Interviewer: Which surface of BgtE-5845, from Blumeria graminis, does this nanobody cover?

Designer: A patch spanning a helix, neighboring strands and loops, with aromatic side chains beside charged ones.

Interviewer: The target is: MRPFQLLSAIAVFNSLKIVAGESYWDCKGIPILFRTVHAAVELAFTSQPGSISGYPSICRTTPLRTGPDERRQFPLTDTGARWQGGGITYYVEATRDKRHCEVFGTAGGVYKCTLVLRD

The starting nanobody, numbered sequentially like the target, is: QVQLVESGGGLVQPGGSLRLSCAASRSISSFYNVGWYRQAPGKERESVASHIVDGSKYYADSVKGRFTISRDNAKNTVYLQMNSLKPEDTAVYYCTTSKGSEEDESWGQGTQVTVSS

Structure prediction before any mutation:
């Protein structure tokens, strides 16, 4: 199997989960699943800041308009594996209660991914 | 824009119970989260409970085991069951929704809960 066909199989597998009703963030055509994002948020609030290759980081440049709730960032993978270092292609920024939970991609500059709710 | 209307607040004795309701003008399954904030006089707003669209829930430590958030999608309604109420639960309770960002947050006008002997 060529590397291209292996990557296509991973994309098909993730697409089957989306067809089965799982919601996701769409990052320029790449789906980042709810479970991947929520696991990263949990890790962001249960790990010491900086302890995993500089993450989680505390967002000090985006003040919360609704109160003193702290936001943290943690990188994401598009495979569902836990990010443990290296390049950052996606990340989440969230509050502990996930009332604010946003996903960003970094290719070609930082951009906001689009939430897609499957109902 | 969604409209949110809270009800069920009132005066109750310590140890009592109340059930707050939040009626939404649109399907609540179209939001990433629904939930409850509260604000007591002279205090900052605090998150009380949140119900994420995937079914996961958050509770503030101060209400865990006493409060239960739930939703009825057919009625477009979110509930907060508040048991074993304490004077420190006295606040205005706000229903909120969002698609995960502060810019798309919606708030009701609030309902007063007073726990007093």
């Amino acid at each position: 199997m060529r590397p291209f066909q292996l990557l296509s199989a991973i994309a098909v597998f993730n697409s089957l989960k989306i067809v089965a009703g799982e919601s996701y963030w769409d990052c320029k055509g790449i789906p980042i699943l709810f479970r991947t994002v929520h696991a990263a948020v949990e890790l962001a609030f249960t790990s010491q800041p900086g302890s995993i290759s500089g993450y989680p980081s505390i967002c000090r440049t985006t003040p919360l308009r609704t109160g003193p709730d702290e936001r943290r960032q943690f990188p994401l993978t598009d495979t569902g594996a836990r990010w443990q270092g290296g390049g950052i292609t996606y990340y989440v920024e969230a509050t502990r209660d996930k009332r604010h939970c946003e996903v960003f991609g970094t290719a070609g500059g930082v951009y906001k991914c689009t939430l897609v709710l499957r109902d | 824009q969604v409209q949110l209307v809270e009800s069920g607040g009132g005066l109750v004795q310590p140890g009592g119970s109340l059930r707050l309701s939040c009626a939404a003008s649109r399907s609540i399954s179209s939001f990433y989260n629904v939930g409850w904030y509260r604000q007591a006089p002279g205090k900052e707003r605090e998150s009380v409970a949140s119900h994420i669209v995937d079914g996961s829930k958050y509770y503030a430590d101060s209400v865990k085991g006493r409060f239960t958030i739930s939703r009825d999608n057919a009625k477009n309604t979110v509930y907060l069951q508040m048991n074993s109420l304490k004077p420190e639960d006295t606040a205005v309770y706000y229903c909120t929704t969002s698609k995960g960002s502060e810019e798309d947050e919606s708030w009701g006008q609030g309902t007063q809960v007073t726990v007093s002997s």

How do we tell what a substitution does?

Designer: Structures and effects on binding all come from computation, not measurement. Each step modifies the running best and is compared with it.

Interviewer: Take F31Q/I52L. The binder's F31, in CDR1, grazes target L117, while I52, in CDR2, brushes F34, H38, D97 and K98.

Designer: The pair ranks lower. Q31 still grazes L117, and L52 leans on target K98 and R99. Binder Y32 loses its packing on W25 and F34 and its hydrogen bond to H38, which may explain the decline.

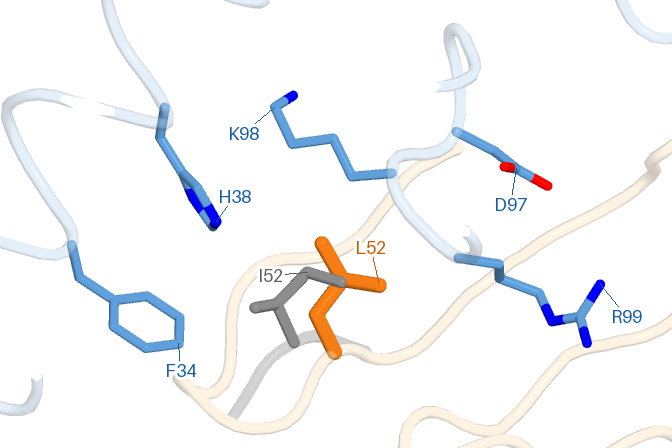
I52L near target F34, H38 and D97 to R99, with the old side chain gray, the new orange and the target blue. Dashes in these pictures mark polar contacts in a single prediction; the text goes by what most predictions agree on, which may be fewer bonds.

Interviewer: What about G35Y/K99T? The binder's G35, in CDR1, lightly contacts target R99, and its K99, in CDR3, skims L115.

Designer: A much weaker binder is expected. Y35 hydrogen-bonds to the backbone of target D97 and R99, and T99 rests on L115 and L117. But binder Y37, S47 and Y58 lose contacts with the R96 to R99 loop, so the bulky ring may displace it.

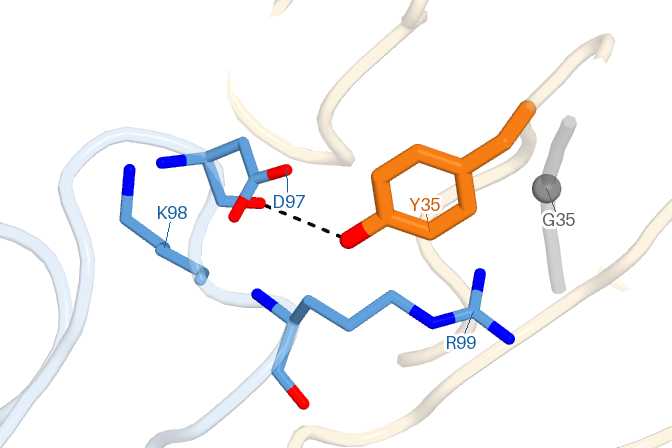
G35Y beside target D97, K98 and R99.

Interviewer: In N33S/G100L, binder N33 lies against target R99 and hydrogen-bonds to its backbone, while G100, in CDR3, bonds backbone to backbone with C101.

Designer: That ranks worse. S33 keeps only the packing, and L100 meets target L115 but loses the bond to C101. Glycine's freedom to adopt unusual backbone angles may support that pairing.

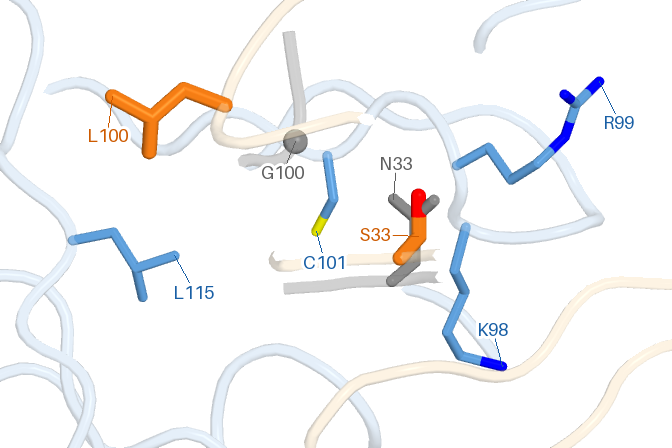
G100L and N33S with target K98, R99, C101 and L115.

Interviewer: Y32S/N33E changes N33 together with its CDR1 neighbor, which nestles against target W25, F34, H38, K98, C101 and L115 and hydrogen-bonds to H38.

Designer: It is expected to reduce affinity sharply. E33 forms a salt bridge with target R99, but S32 only brushes F34, L115 and L117. Serine is probably too small for the space the ring fills.

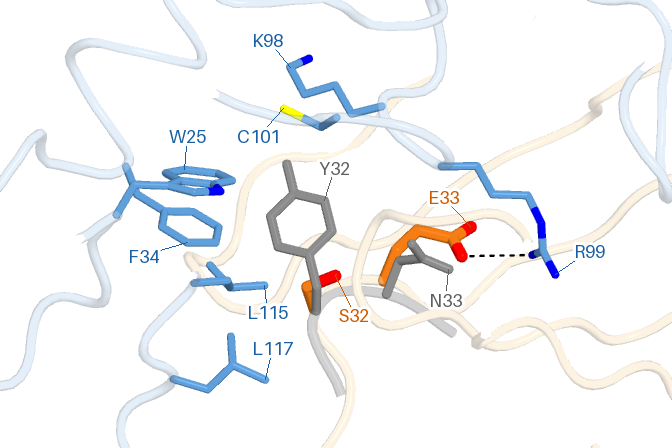
Y32S and N33E among target W25, F34, K98, R99, C101, L115 and L117.

Interviewer: And Y32N/E105H, replacing that ring and a CDR3 glutamate that hydrogen-bonds to target H100?

Designer: It ranks far lower, and no reliable bound arrangement emerges. Losing aromatic packing and an acid near basic target residues could both matter.

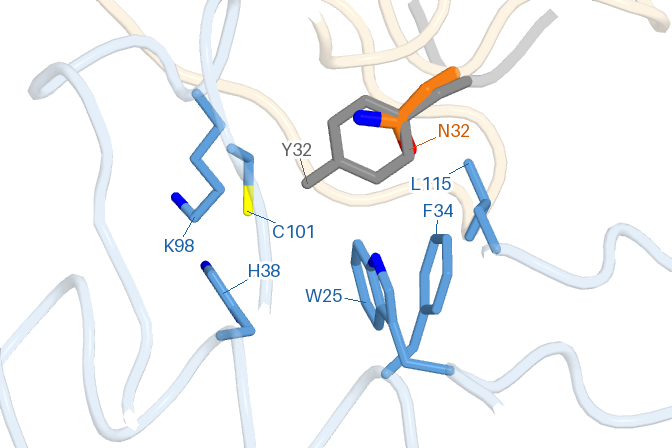
Y32N with target W25, F34, H38, K98, C101 and L115.

Interviewer: G35Y/S98F involves the glycine near target R99 and a CDR3 serine hydrogen-bonded to that arginine's backbone.

Designer: This design ranks far worse. Its placement is too uncertain to read contacts from, though two added rings might crowd the arginine.

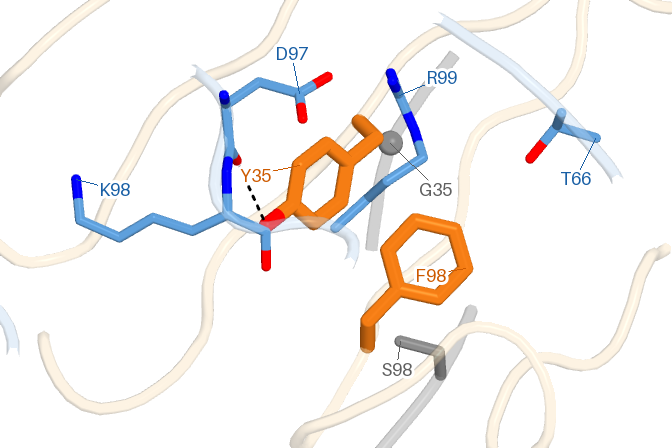
G35Y and S98F near target T66, D97, K98 and R99.

Interviewer: How does G35E/I52F fare? Both original residues lightly contact the target's D97 to R99 stretch.

Designer: It is expected to be a far weaker binder, also without a dependable pose. Both side chains grow, so lack of room is plausible but unproven.

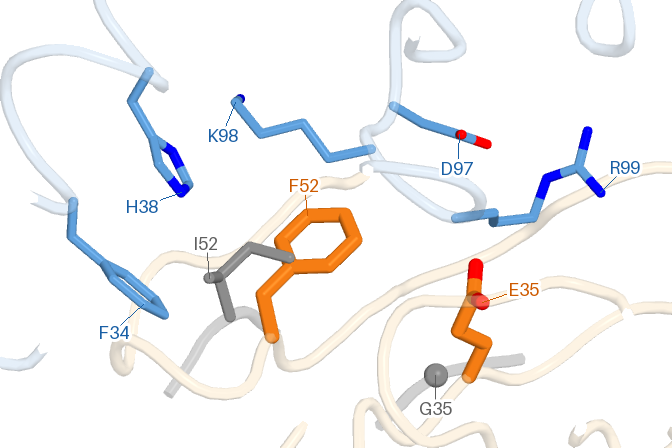
I52F and G35E with target F34, H38, D97, K98 and R99.

Interviewer: Consider S30I/Y32D in CDR1. The serine skims target L117, and the tyrosine sits against W25, F34 and H38.

Designer: The ranking falls much lower. Neither replacement holds a lasting target contact, and binder F31 settles on L117. A small, charged aspartate probably suits the tyrosine's largely nonpolar site poorly.

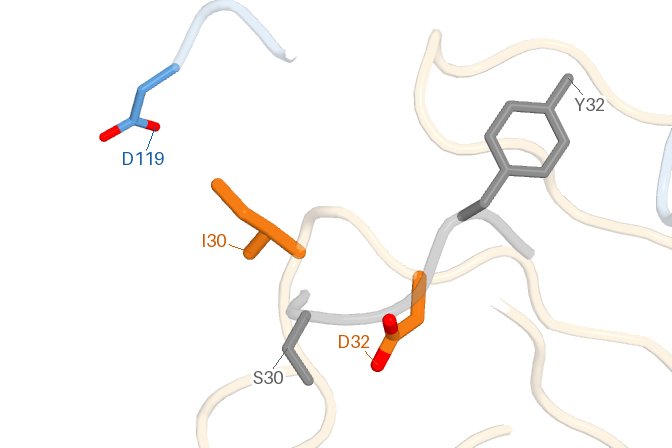
Y32D and S30I with target D119, the old binder overlaid on the new pose.

Interviewer: D54I/G100D alters a CDR2 aspartate that touches target F34 and hydrogen-bonds to H38, plus the glycine paired with C101.

Designer: This is expected to reduce affinity greatly. I54 still touches F34 but cannot bond to H38, and D100 merely grazes L115, without the C101 pairing. Binder Y32 also leaves W25 and C101. Either lost hydrogen bond could contribute.

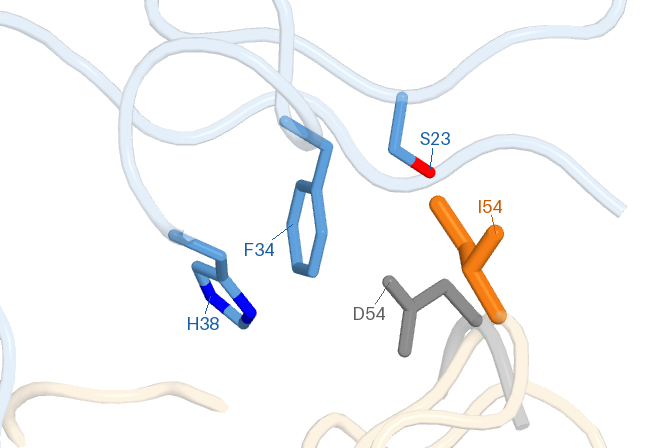
D54I beside target S23, F34 and H38.

Interviewer: What happens with E102P/E105D in CDR3? The binder's E102 lies against target R65 and H100, bonds to the R65 backbone and forms a salt bridge with R71. Its E105 hydrogen-bonds to H100.

Designer: The pair ranks higher and becomes the running best. P102 keeps only the H100 packing. D105 retains the hydrogen bond, presses against R99 and H100, and adds a salt bridge to R99. Binder S101 gains hydrogen bonds to target E102 and K112, although binder E103 approaches the like-charged target E102. Proline may stiffen the loop while the shorter acid fits more snugly, but their contributions are not separated.

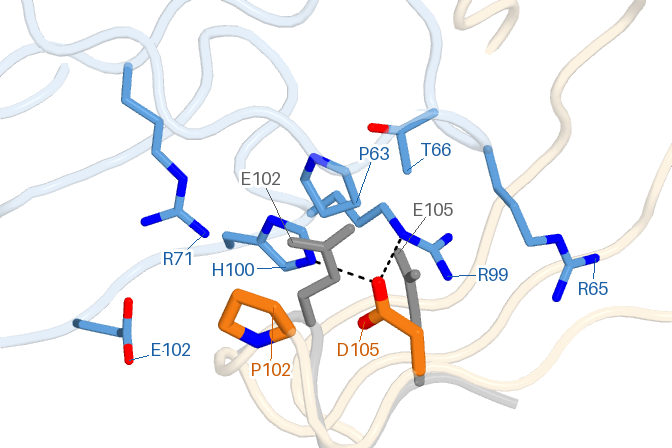
E102P and E105D with target P63, R65, T66, R71, R99, H100 and E102.

Interviewer: From there, S29D/D105R changes a CDR1 serine skimming target L117 and the aspartate engaging R99 and H100.

Designer: A much weaker binder is predicted. D29 remains peripheral. R105 bonds to the target R99 backbone but loses the salt bridge and H100 contacts. Placing positive charge beside an arginine is the likely problem.

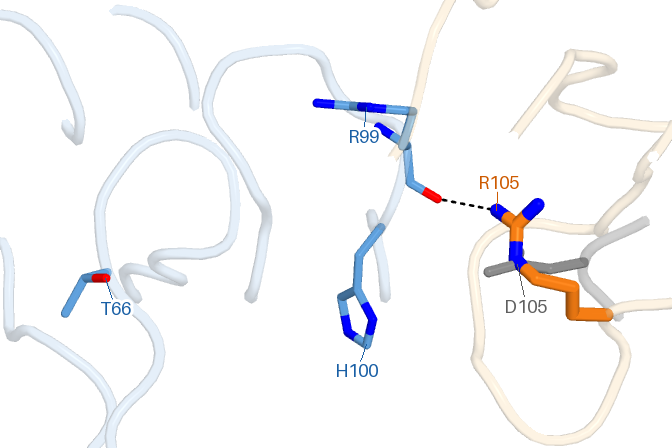
D105R near target T66, R99 and H100.

Interviewer: And S101T/P102L? The binder's serine hydrogen-bonds to target E102 and K112, and its proline rests on H100.

Designer: It ranks far worse. T101 touches target E102 but loses both bonds, L102 turns to L64, and binder E103 loses a salt bridge to K112. The larger side chains may reshape CDR3.

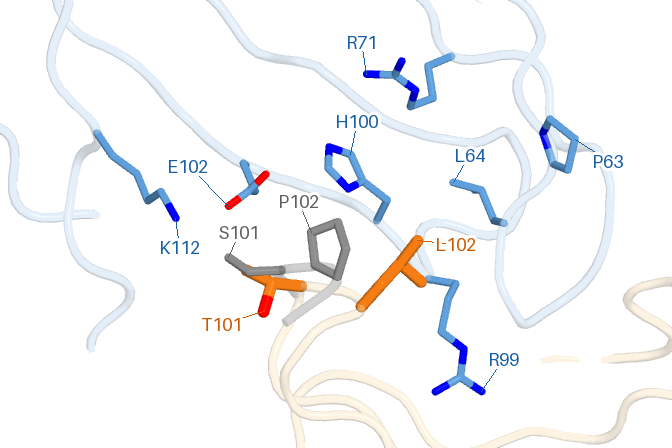
P102L and S101T with target P63, L64, R71, R99, H100, E102 and K112.

Interviewer: P102G/D105E swaps the proline on target H100 for glycine and lengthens the acid that engages R99 and H100.

Designer: That is expected to reduce affinity. G102 bonds to H100 through its backbone, and E105 keeps the salt bridge and hydrogen bond, but binder S101 loses its bonds to target E102 and K112. Added flexibility might loosen the loop.

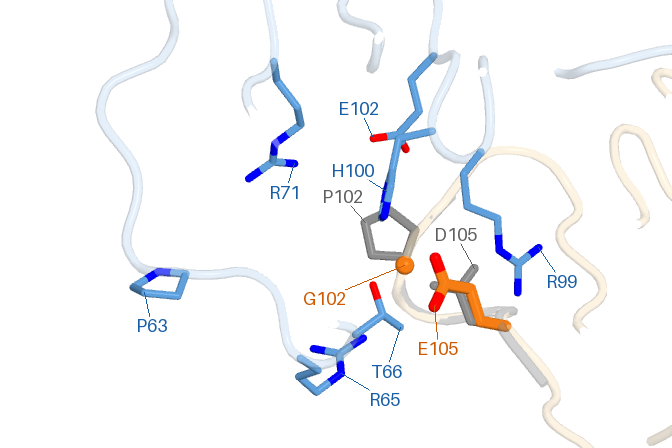
D105E and P102G with target P63, R65, T66, R71, R99, H100 and E102.

Interviewer: Take Y32V/S56T. The tyrosine fills the site around target W25, F34 and H38, while S56, in CDR2, has no stable contact.

Designer: It ranks lower. T56 just reaches target H38, and V32 makes no lasting contact. Being nonpolar seems insufficient here without the ring's reach.

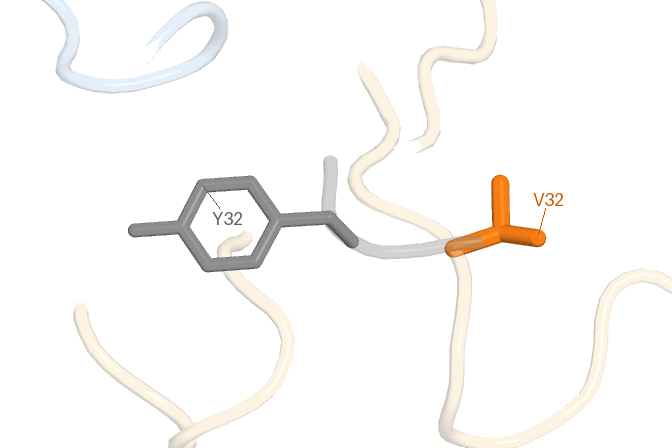
Y32V, with the old binder overlaid on the new pose and no target residue near enough to draw.

Interviewer: What of N33S/I52V? In the running best, binder N33 lies against target R99 and bonds to the D97 and K98 backbone, while I52 rests on K98.

Designer: This is expected to enhance affinity, and both substitutions carry forward. S33 touches R99 and bonds to its backbone, and V52 stays on K98. Binder S50 gains a bond to the D97 backbone and Y58 reaches K98, though binder S98 loses its R99 contacts. Smaller side chains may let the target loop settle closer. N33S ranked worse alongside G100L, so its value is not established alone.

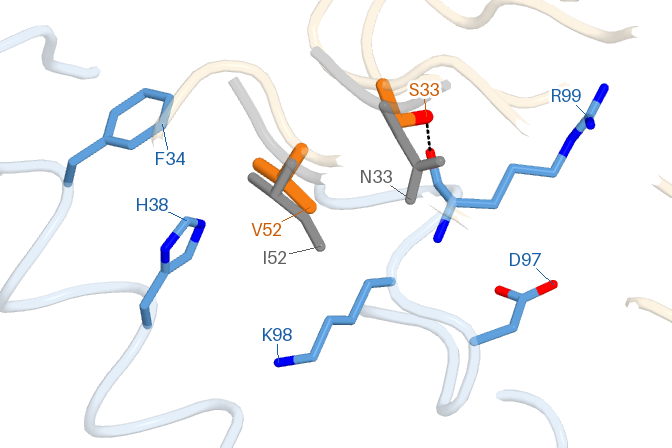
N33S and I52V with target F34, H38, D97, K98 and R99.

Interviewer: And S30R/K57L? Binder S30 grazes target L117, and K57, in CDR2, grazes K98.

Designer: It ranks about the same, so the running best stays. Both replacements keep those faint contacts, suggesting tolerant positions at the rim.

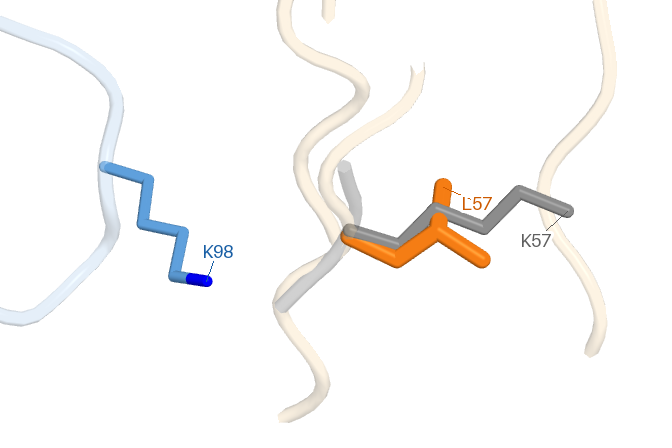
K57L beside target K98.

Interviewer: Which design is best overall?

Designer: The one carrying N33S/I52V/E102P/E105D, which ranks far higher than the start and has a confidently predicted interface.

Its sequence is: QVQLVESGGGLVQPGGSLRLSCAASRSISSFYSVGWYRQAPGKERESVASHVVDGSKYYADSVKGRFTISRDNAKNTVYLQMNSLKPEDTAVYYCTTSKGSPEDDSWGQGTQVTVSS

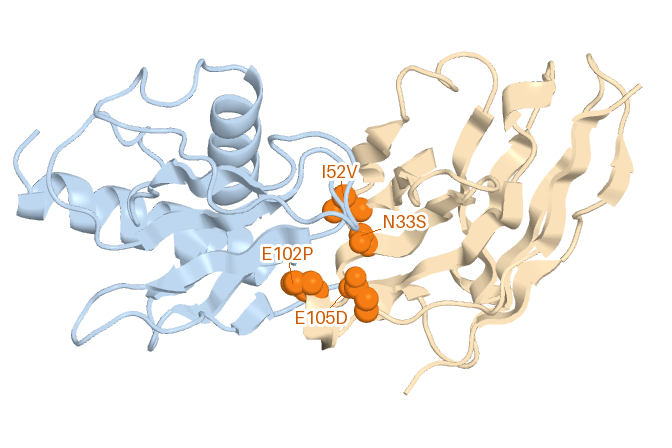
The final complex, with the target pale blue, the binder pale orange and side chains that differ from the start as orange spheres.

Interviewer: What does this target want from a binder?

Designer: The predictions favor tyrosine at binder position 32, against target W25, F34, H38, C101 and L115, with D54 also bonding to H38. Around the target's R96 to R99 loop, they favor compact S33, G35 and V52, supported by binder Y37, S47, S50 and Y58. In CDR3, they favor G100 pairing with target C101, S101 bonding to target E102 and K112, proline at 102 against H100, and a short acid at 105 facing R99 and H100.

They disfavor shrinking binder residue 32, enlarging 35, 52 or 100, replacing the proline at 102, and putting positive charge at 105. Since every substitution comes paired with another, each single-position preference remains an inference.